Researcher: The target is a bacterial 7,8-dihydroneopterin aldolase, with the sequence: MDKIIVKGLRVFAYHGVNAEEKRDGQHFIIDLTASVDLSAACASDSIDDTVSYAKIMKTAIRVMTEQSYDLLERVAQRVAEQIFQEYPAVVELEVLLMKPEAPIQAEFEYTAVSITRKRSDFD

The starting minibinder is: SLDDDKWNAFQRLRQEMQAAIPPGASEEQRKRAISEFRTKRKALVEEHRLLREAAKAAGIDPDDDFR

The predicted pose of the binder on its target:
């Protein structure tokens, strides 16, 4: 199935279980892969026949910043729920939610959760 | 924005730590580089938090103006 991809969306937010994460905040990086049939837009060249990746980005940013959660799993789920609610043409969504600044005493690039949800998962 | 500045500074600190751990580095070299990174990271995080607090106190919403 065709896909709309947002890669490397950086958002500052206060998610985390640790007191220092809740106090200080940190950057998160989000990759979104939305499965959408793009055949109509490919033929018509009409914005009305696709799903705006700019609007998908704005929805994800709003979910990330309007409320704080303890678990990345919960945050990723909320992003998926809101994307499905607002964009009916999206049938599947992969969310990779990364913590590149996680306060862990180790050498690493990031910690992350990855979830895949189908619209039918919310029936 | 304050958040972008912090992100860029964090990336520079990470690059500095990586450069201090060349191929074949000893355990002692690795521990020292990580310890220095943690110290600078802590200072960076505190500075950024204080700058966000000051912006909010001045009536500036960091989430609206700095994203």
């Amino acid at each position: 199935m065709d896909k709309i991809i947002v890669k490397g969306l950086r958002v500052f937010a206060y998610h985390g279980v640790n007191a220092e994460e809740k106090r200080d905040g940190q950057h998160f990086i989000i990759d979104l892969t939305a499965s959408v049939d793009l055949s109509a837009a490919c033929a018509s060249d009409s914005i009305d026949d696709t799903v705006s990746y700019a609007k998908i980005m704005k929805t994800a940013i709003r979910v990330m910043t309007e409320q704080s959660y303890d678990l990345l799993e919960r945050v990723a789920q909320r992003v998926a729920e809101q994307i499905f609610q607002e964009y009916p043409a999206v049938v599947e969504l992969e969310v990779l939610l990364m913590k590149p600044e996680a306060p862990i005493q180790a050498e690493f690039e990031y910690t992350a959760v990855s979830i895949t949800r189908k619209r039918s998962d919310f029936d | 924005s304050l958040d972008d500045d912090k992100w860029n500074a964090f990336q520079r600190l990470r690059q500095e730590m990586q450069a201090a751990i060349p191929p074949g580095a000893s355990e002692e070299q690795r521990k020292r580089a990580i310890s220095e990174f943690r110290t600078k990271r802590k200072a960076l995080v505190e500075e950024h938090r204080l700058l966000r607090e000051a912006a909010k106190a001045a009536g500036i919403d960091p989430d609206d103006d700095f994203r």

Modeller: Every structure and every effect on binding described here is predicted by computation, not measured.

Researcher: What does F66L do to the starting binder?

Modeller: The modelled interface is essentially unchanged. Position 66 lies in a binder loop, where neither phenylalanine nor leucine keeps in contact with the target. The starting design remains the parent, the one that receives the next edit.

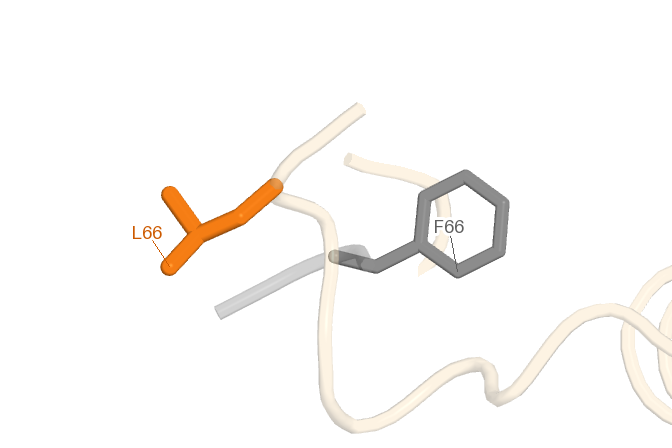
F66L, with the old binder overlaid on the new pose, the old side chain gray and the new one orange; target residues, blue in close-ups, are too distant to appear. The close-ups each come from a single predicted structure, whose polar contacts are dashed; some don't hold up in repeat predictions, and the text doesn't count them.

Researcher: And R52D, in helix 2?

Modeller: The modelled interface deteriorates sharply. The arginine rests against target F12 and hydrogen-bonds to target Y14, whereas with aspartate the binder cannot be placed reliably. A short, negative side chain probably cannot replace arginine's reach toward these aromatic rings. The edit is dropped.

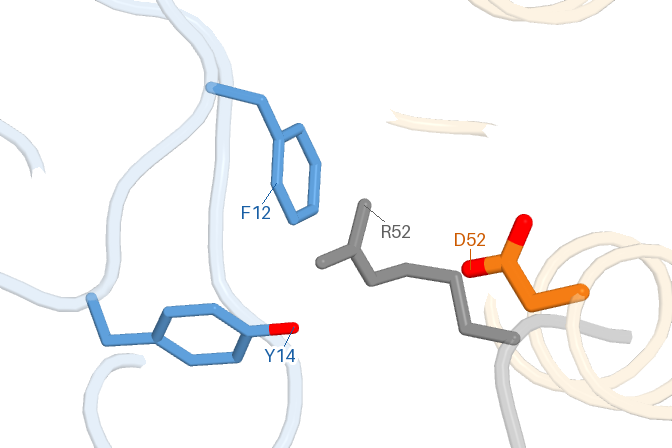
R52D beside target F12 and Y14.

Researcher: What about R14K/Q18S, both in helix 1?

Modeller: The modelled interaction gets stronger, and this design becomes the parent. Lysine preserves the arginine's hydrogen bonds to the backbone of target P100 and E109. Serine hydrogen-bonds to target E107, where glutamine had no lasting contact, and binder M17 settles against that same glutamate. Closer engagement of E107 may explain the gain, though neither edit is tested alone.

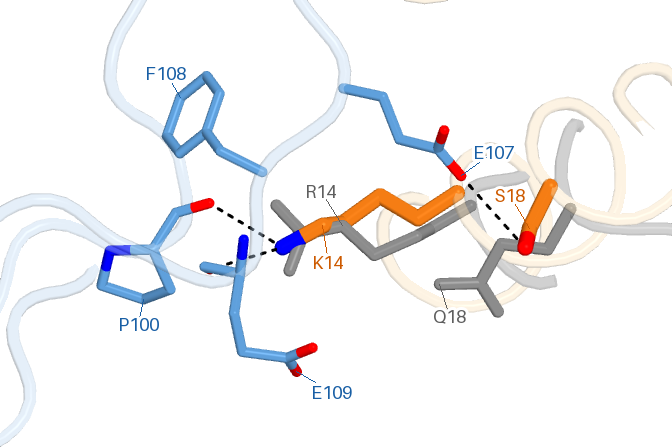
R14K/Q18S with target P100, E107, F108 and E109.

Researcher: How does R38N fare in helix 2?

Modeller: It improves the modelled interface and is carried forward. Asparagine lies against target Q105, as arginine did. Binder I34 gains contact with target A106, while binder R41 loses its hydrogen bond to the backbone of target E101. Perhaps a smaller, uncharged side chain lets the helix fit this target loop better.

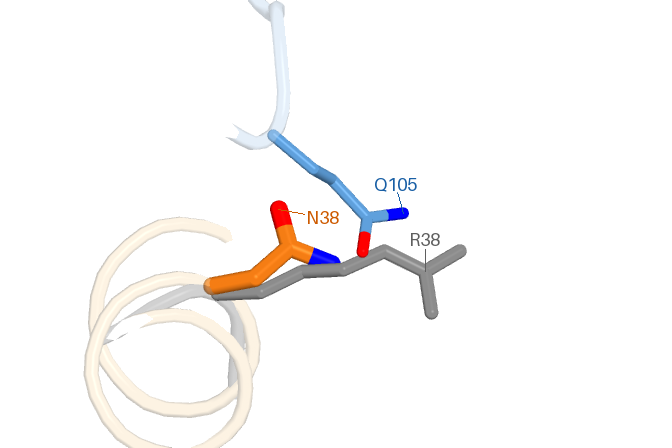
R38N next to target Q105.

Researcher: What happens with F10Y/K14M in helix 1?

Modeller: The modelled interaction gets weaker, so the parent stays. Tyrosine keeps the ring contact with target E101, although binder K6 loses its packing there. Methionine only grazes target F108, and its side chain cannot donate lysine's hydrogen bonds to the backbone of target P100 and E109. That is a plausible cause, but the tyrosine may contribute too.

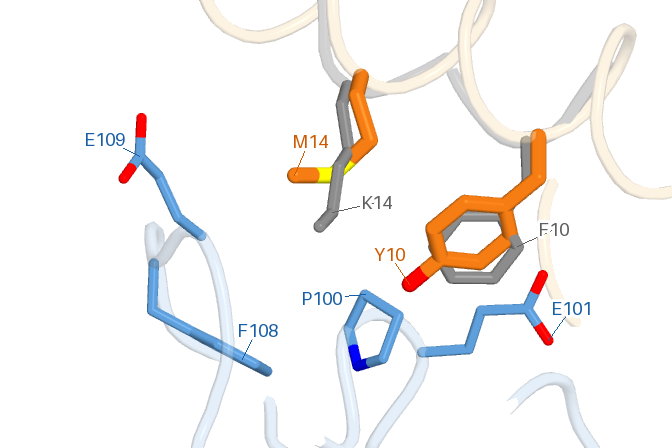
F10Y/K14M among target P100, E101, F108 and E109.

Researcher: And R41K/R49W in helix 2?

Modeller: That pair makes the modelled interaction much weaker and is discarded. Binder R41 touches target P103 and forms a salt bridge with target E20; lysine instead bonds to the backbone of target E101 and A102. Tryptophan stays against target R23 and bonds to its backbone, removing a pairing of positive charges, but forfeits binder R49's salt bridge to target D24.

Elsewhere, binder E46 pairs with target R23 and binder F10 meets target P100, while binder K14 loses its bond to P100 and binder K6 its packing with E101. The new contacts apparently cannot replace those the arginines supply.

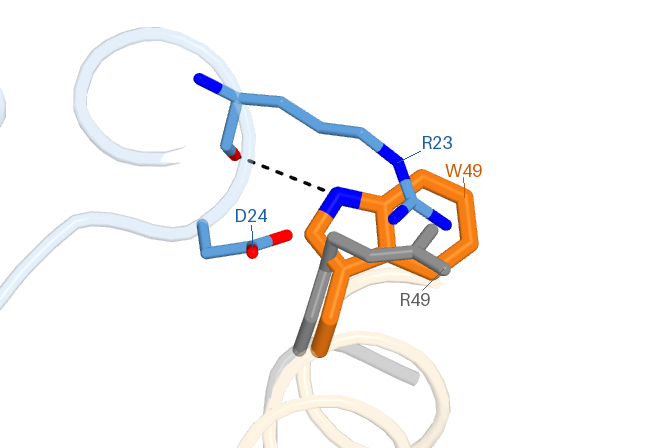
R49W beside target R23 and D24.

Researcher: What comes of W7Y/M17E in helix 1?

Modeller: A large deterioration of the modelled interface, so neither edit is kept. The broad tryptophan ring spans target R10, H27, I29, P100 and E101, whereas tyrosine reaches only R10 and H27. Glutamate still touches target E107, as methionine did, but puts negative charges side by side. Lost packing and repulsion could both matter.

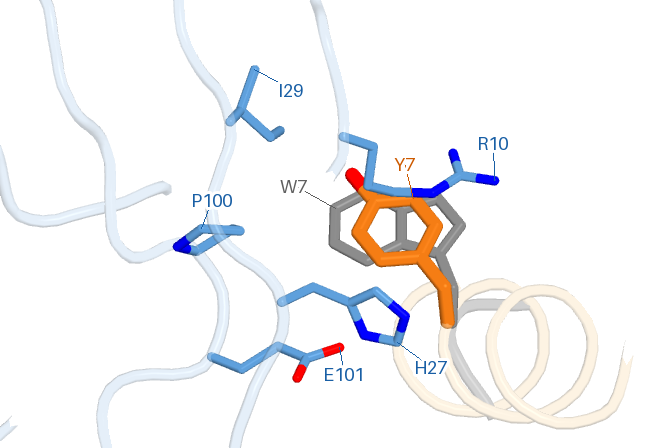
W7Y with target R10, H27, I29, P100 and E101.

Researcher: How about M17R/I21F, in helix 1 and the following loop?

Modeller: The modelled interaction weakens, and the parent is retained. Arginine maintains the contact with target E107 and adds a hydrogen bond to the backbone of target A106. Phenylalanine leans on E107, which isoleucine only brushed, and binder K14 gains a salt bridge with target E109. These apparent gains leave the result unexplained.

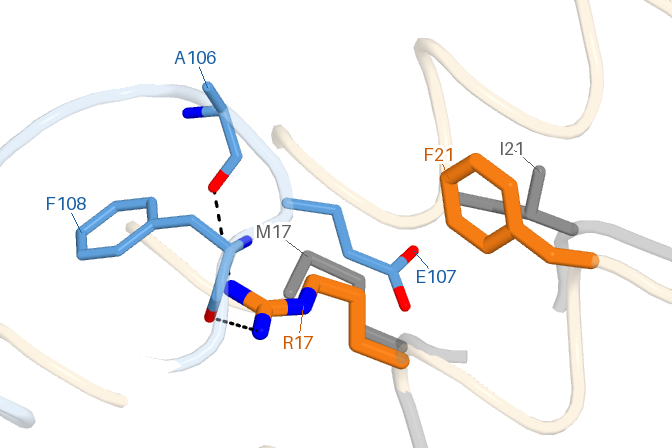
M17R/I21F near target A106, E107 and F108.

Researcher: What does R30K/R41A do in helix 2?

Modeller: The modelled interface deteriorates greatly, and the design is set aside. Binder R30 loses its salt bridge to target E107, and binder R41 its salt bridge to target E20 and contact with target P103. Neither replacement holds on to the target. Lysine keeps the charge, so position 30 may need arginine's longer reach, though the cost of each edit is unknown.

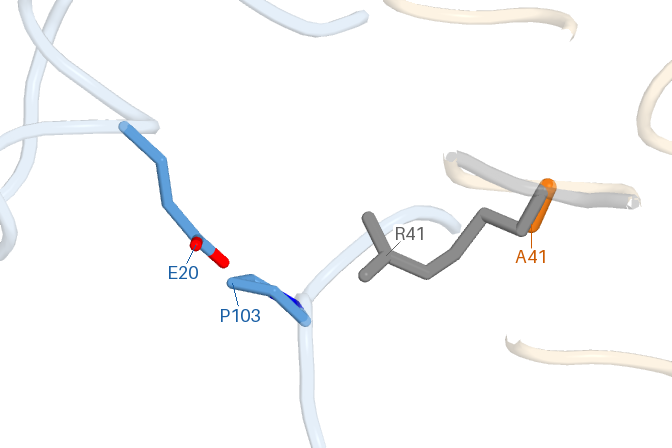
R41A with target E20 and P103.

Researcher: And D3Y/R49Y, one edit in each helix?

Modeller: This gives a weaker modelled interaction and is not kept. Binder Y3 preserves aspartate's contact with target F12 and the backbone hydrogen bond with target H27. Binder Y49 remains against target R23 but lacks the salt bridge to target D24, a possible cause. Binder K6 and R52 also lose packing, while binder K14 and E46 gain polar contacts.

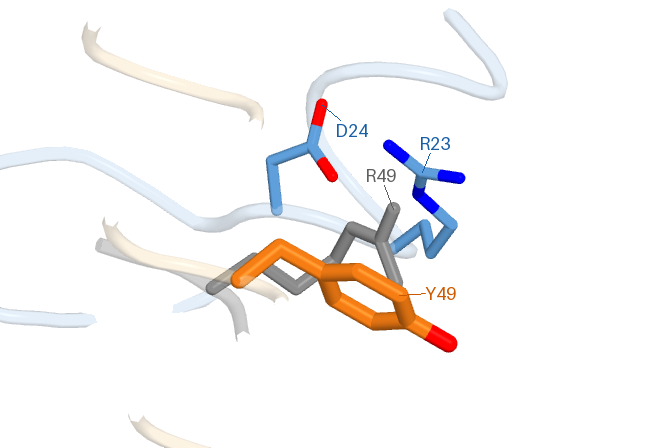
R49Y next to target R23 and D24.

Researcher: What about F10H alone?

Modeller: The modelled interaction holds about level, and the parent keeps phenylalanine. Both rings lie against target E101, which suggests that this helix 1 position tolerates a more polar ring.

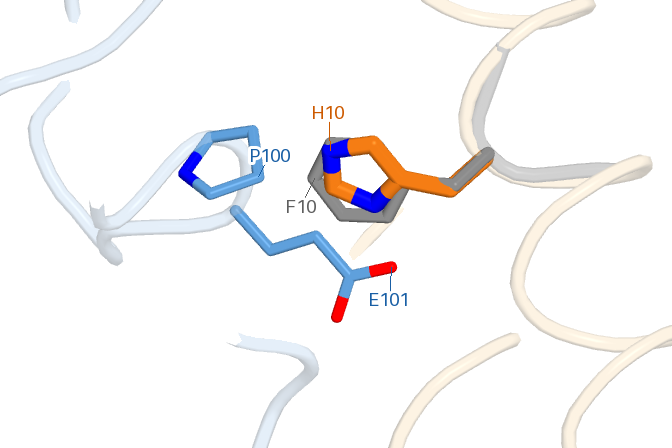
F10H beside target P100 and E101.

Researcher: How does S18D/V45H turn out?

Modeller: There is no appreciable change in the modelled interface, so the parent stands. Aspartate replaces serine's hydrogen bond to target E107 with a nearby like charge, and binder M17 loses contact there. In helix 2, histidine keeps valine's contact with target D24 and also touches and hydrogen-bonds to target E101. Contacts of binder K6, F10 and K14 shift too. Gains and losses may cancel.

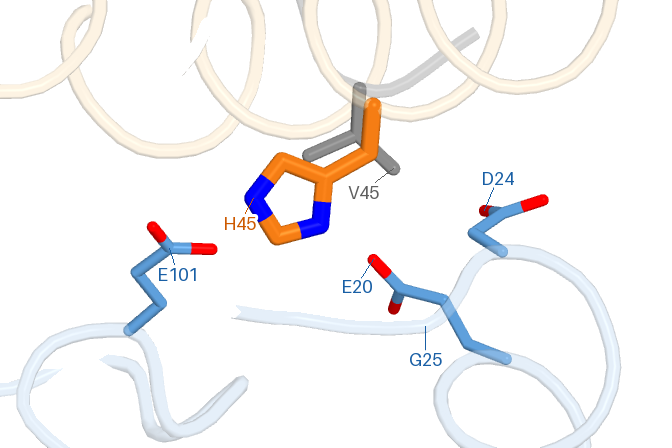
V45H among target E20, D24, G25 and E101.

Researcher: What happens with N38M/H48R in helix 2?

Modeller: The modelled interface improves, making this the new parent. Methionine covers target I104 as well as Q105, which asparagine already touched. Arginine retains histidine's contact with target F12, lies against target H27, hydrogen-bonds to it and to the backbone of target G25, and forms a salt bridge with target E101.

Binder R41 regains its bond to the E101 backbone, while binder K6 loses its packing there. Binder D3 trades its earlier contacts for a salt bridge with target R10 and a side-chain hydrogen bond to H27. Both the nonpolar packing and the polar network plausibly help, but their shares cannot be separated.

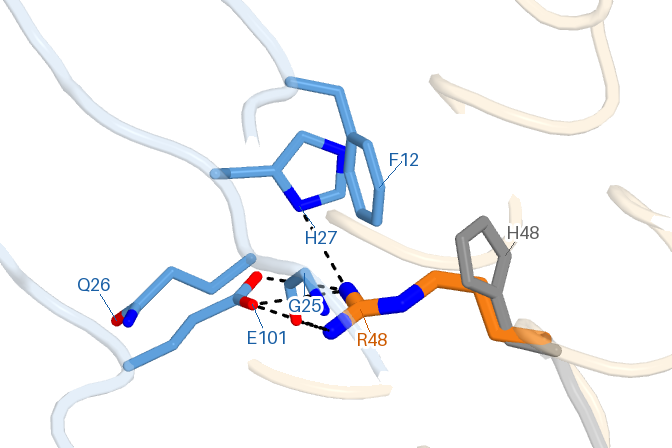
H48R with target F12, G25, Q26, H27 and E101.

Researcher: And R41A/R49V, in the same helix?

Modeller: The modelled interaction becomes far weaker, and the pair is dropped. In the parent, binder R41 holds target E101 and P103, and binder R49 pairs with target D24. With small nonpolar replacements, no dependable arrangement of the complex emerges, possibly because both attachments disappear together.

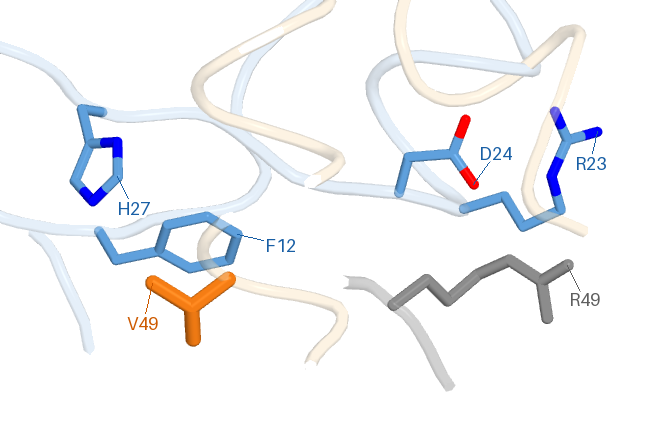
R49V, overlaid on the parent's pose, near target F12, R23, D24 and H27.

Researcher: What is the effect of F10S/K56L?

Modeller: The modelled interface deteriorates, leaving the parent in place. Serine swaps the ring's packing against target E101 for a hydrogen bond. In helix 2, leucine cannot make lysine's hydrogen bond to target Y14. Either loss might outweigh the contacts that binder W7 and K14 pick up.

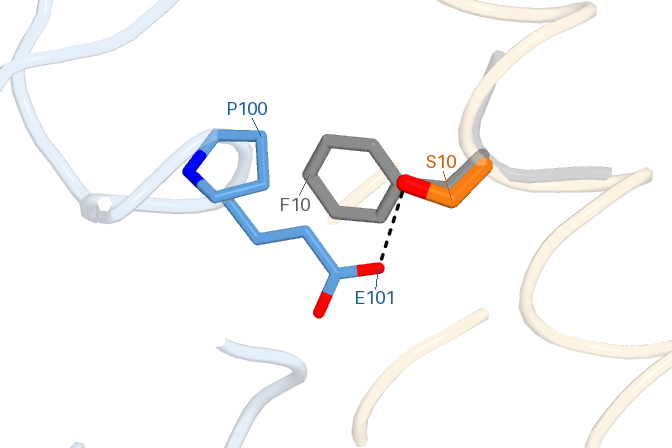
F10S next to target P100 and E101.

Researcher: How about D3N/M38Q?

Modeller: Together they weaken the modelled interaction and are not carried forward. Neutral asparagine loses the salt bridge to target R10 and only skims target H27. Glutamine still touches target Q105, but exchanges packing against target I104 for a bond to its backbone. Binder R41 switches from target E101 to E20, and binder E46 approaches the like-charged target D24. Losing the charge pair or the nonpolar contact could be responsible.

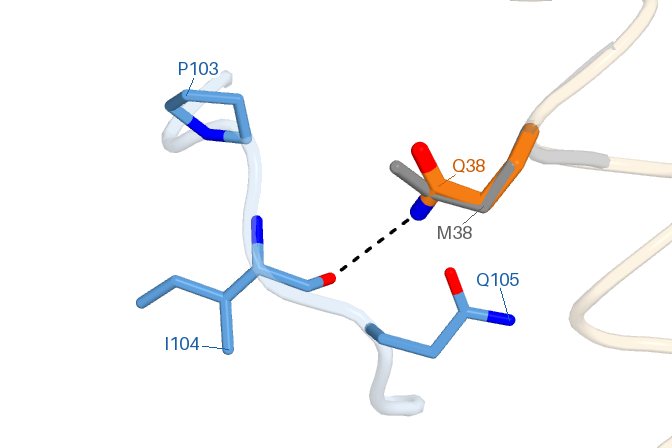
M38Q beside target P103, I104 and Q105.

Researcher: What does I34V/R52Q do in helix 2?

Modeller: The modelled interaction is weaker, so the parent stays. Valine touches target Q105 and A106, just as isoleucine does. Glutamine keeps the contact with target F12 and adds a hydrogen bond to target Y14. Binder W7 gains contact with target E101, while binder R48 loses its bond to target G25. These changes offer no clear explanation.

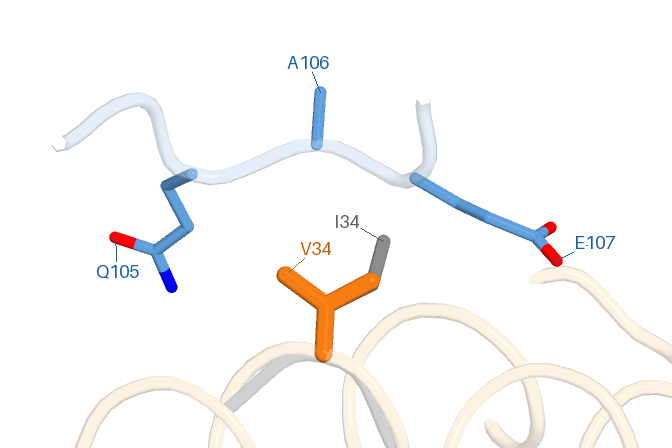
I34V with target Q105, A106 and E107.

Researcher: And R30Q/R41H, also in helix 2?

Modeller: The modelled interface deteriorates severely, and both edits are discarded. The binder's placement becomes too uncertain to assign contacts. Glutamine lacks the charge for binder R30's salt bridge to target E107, and histidine may be too short to reach target E101 and P103 as binder R41 does.

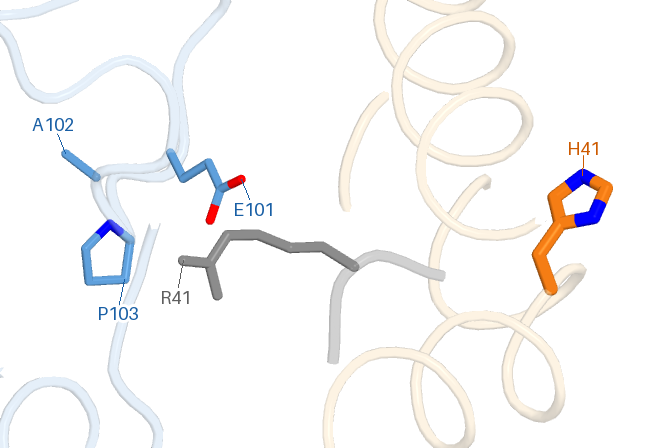
R41H, overlaid on the parent's pose, near target E101, A102 and P103.

Researcher: Which design comes out best overall?

Modeller: The one built through R14K/Q18S, R38N and then N38M/H48R. It differs from the start by R14K/Q18S/R38M/H48R, and its modelled interface is greatly improved and confidently predicted.

Its sequence is: SLDDDKWNAFQRLKQEMSAAIPPGASEEQRKRAISEFMTKRKALVEERRLLREAAKAAGIDPDDDFR

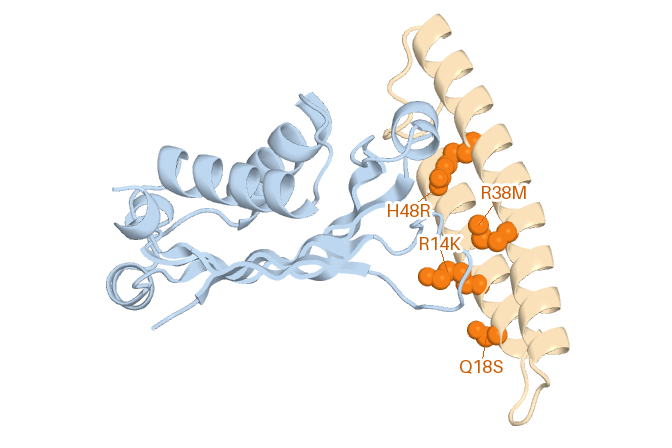
The whole final complex, with the target pale blue, the binder pale orange and the side chains of R14K/Q18S/R38M/H48R as orange spheres.

Researcher: So what does this target want from a binder?

Modeller: The predictions favor extensive contact with the target loop from P100 to E109. On the binder, that means hydrogen-bond donors at K14 and R41 for the loop's backbone, a ring at position 10 against target E101, and M17, S18 and R30 around target E107. Nonpolar binder I34 and M38 cover target I104 to A106.

Across the rest of the site, they favor a broad aromatic at binder W7, acidic binder D3 and D4 beside target R10, and a long, positive binder R48 linking target F12, H27 and E101. Binder R49 pairs with target D24, while binder R52 and K56 reach target F12 and Y14.

They disfavor aspartate at binder position 52 and replacing binder R41, as every design without it has a far weaker modelled interaction. Replacing binder R30 or R49, shrinking W7, removing the donor at 14 or putting an acid at 17 also looks risky. Most of this rests on paired edits, so each position's own contribution remains an inference.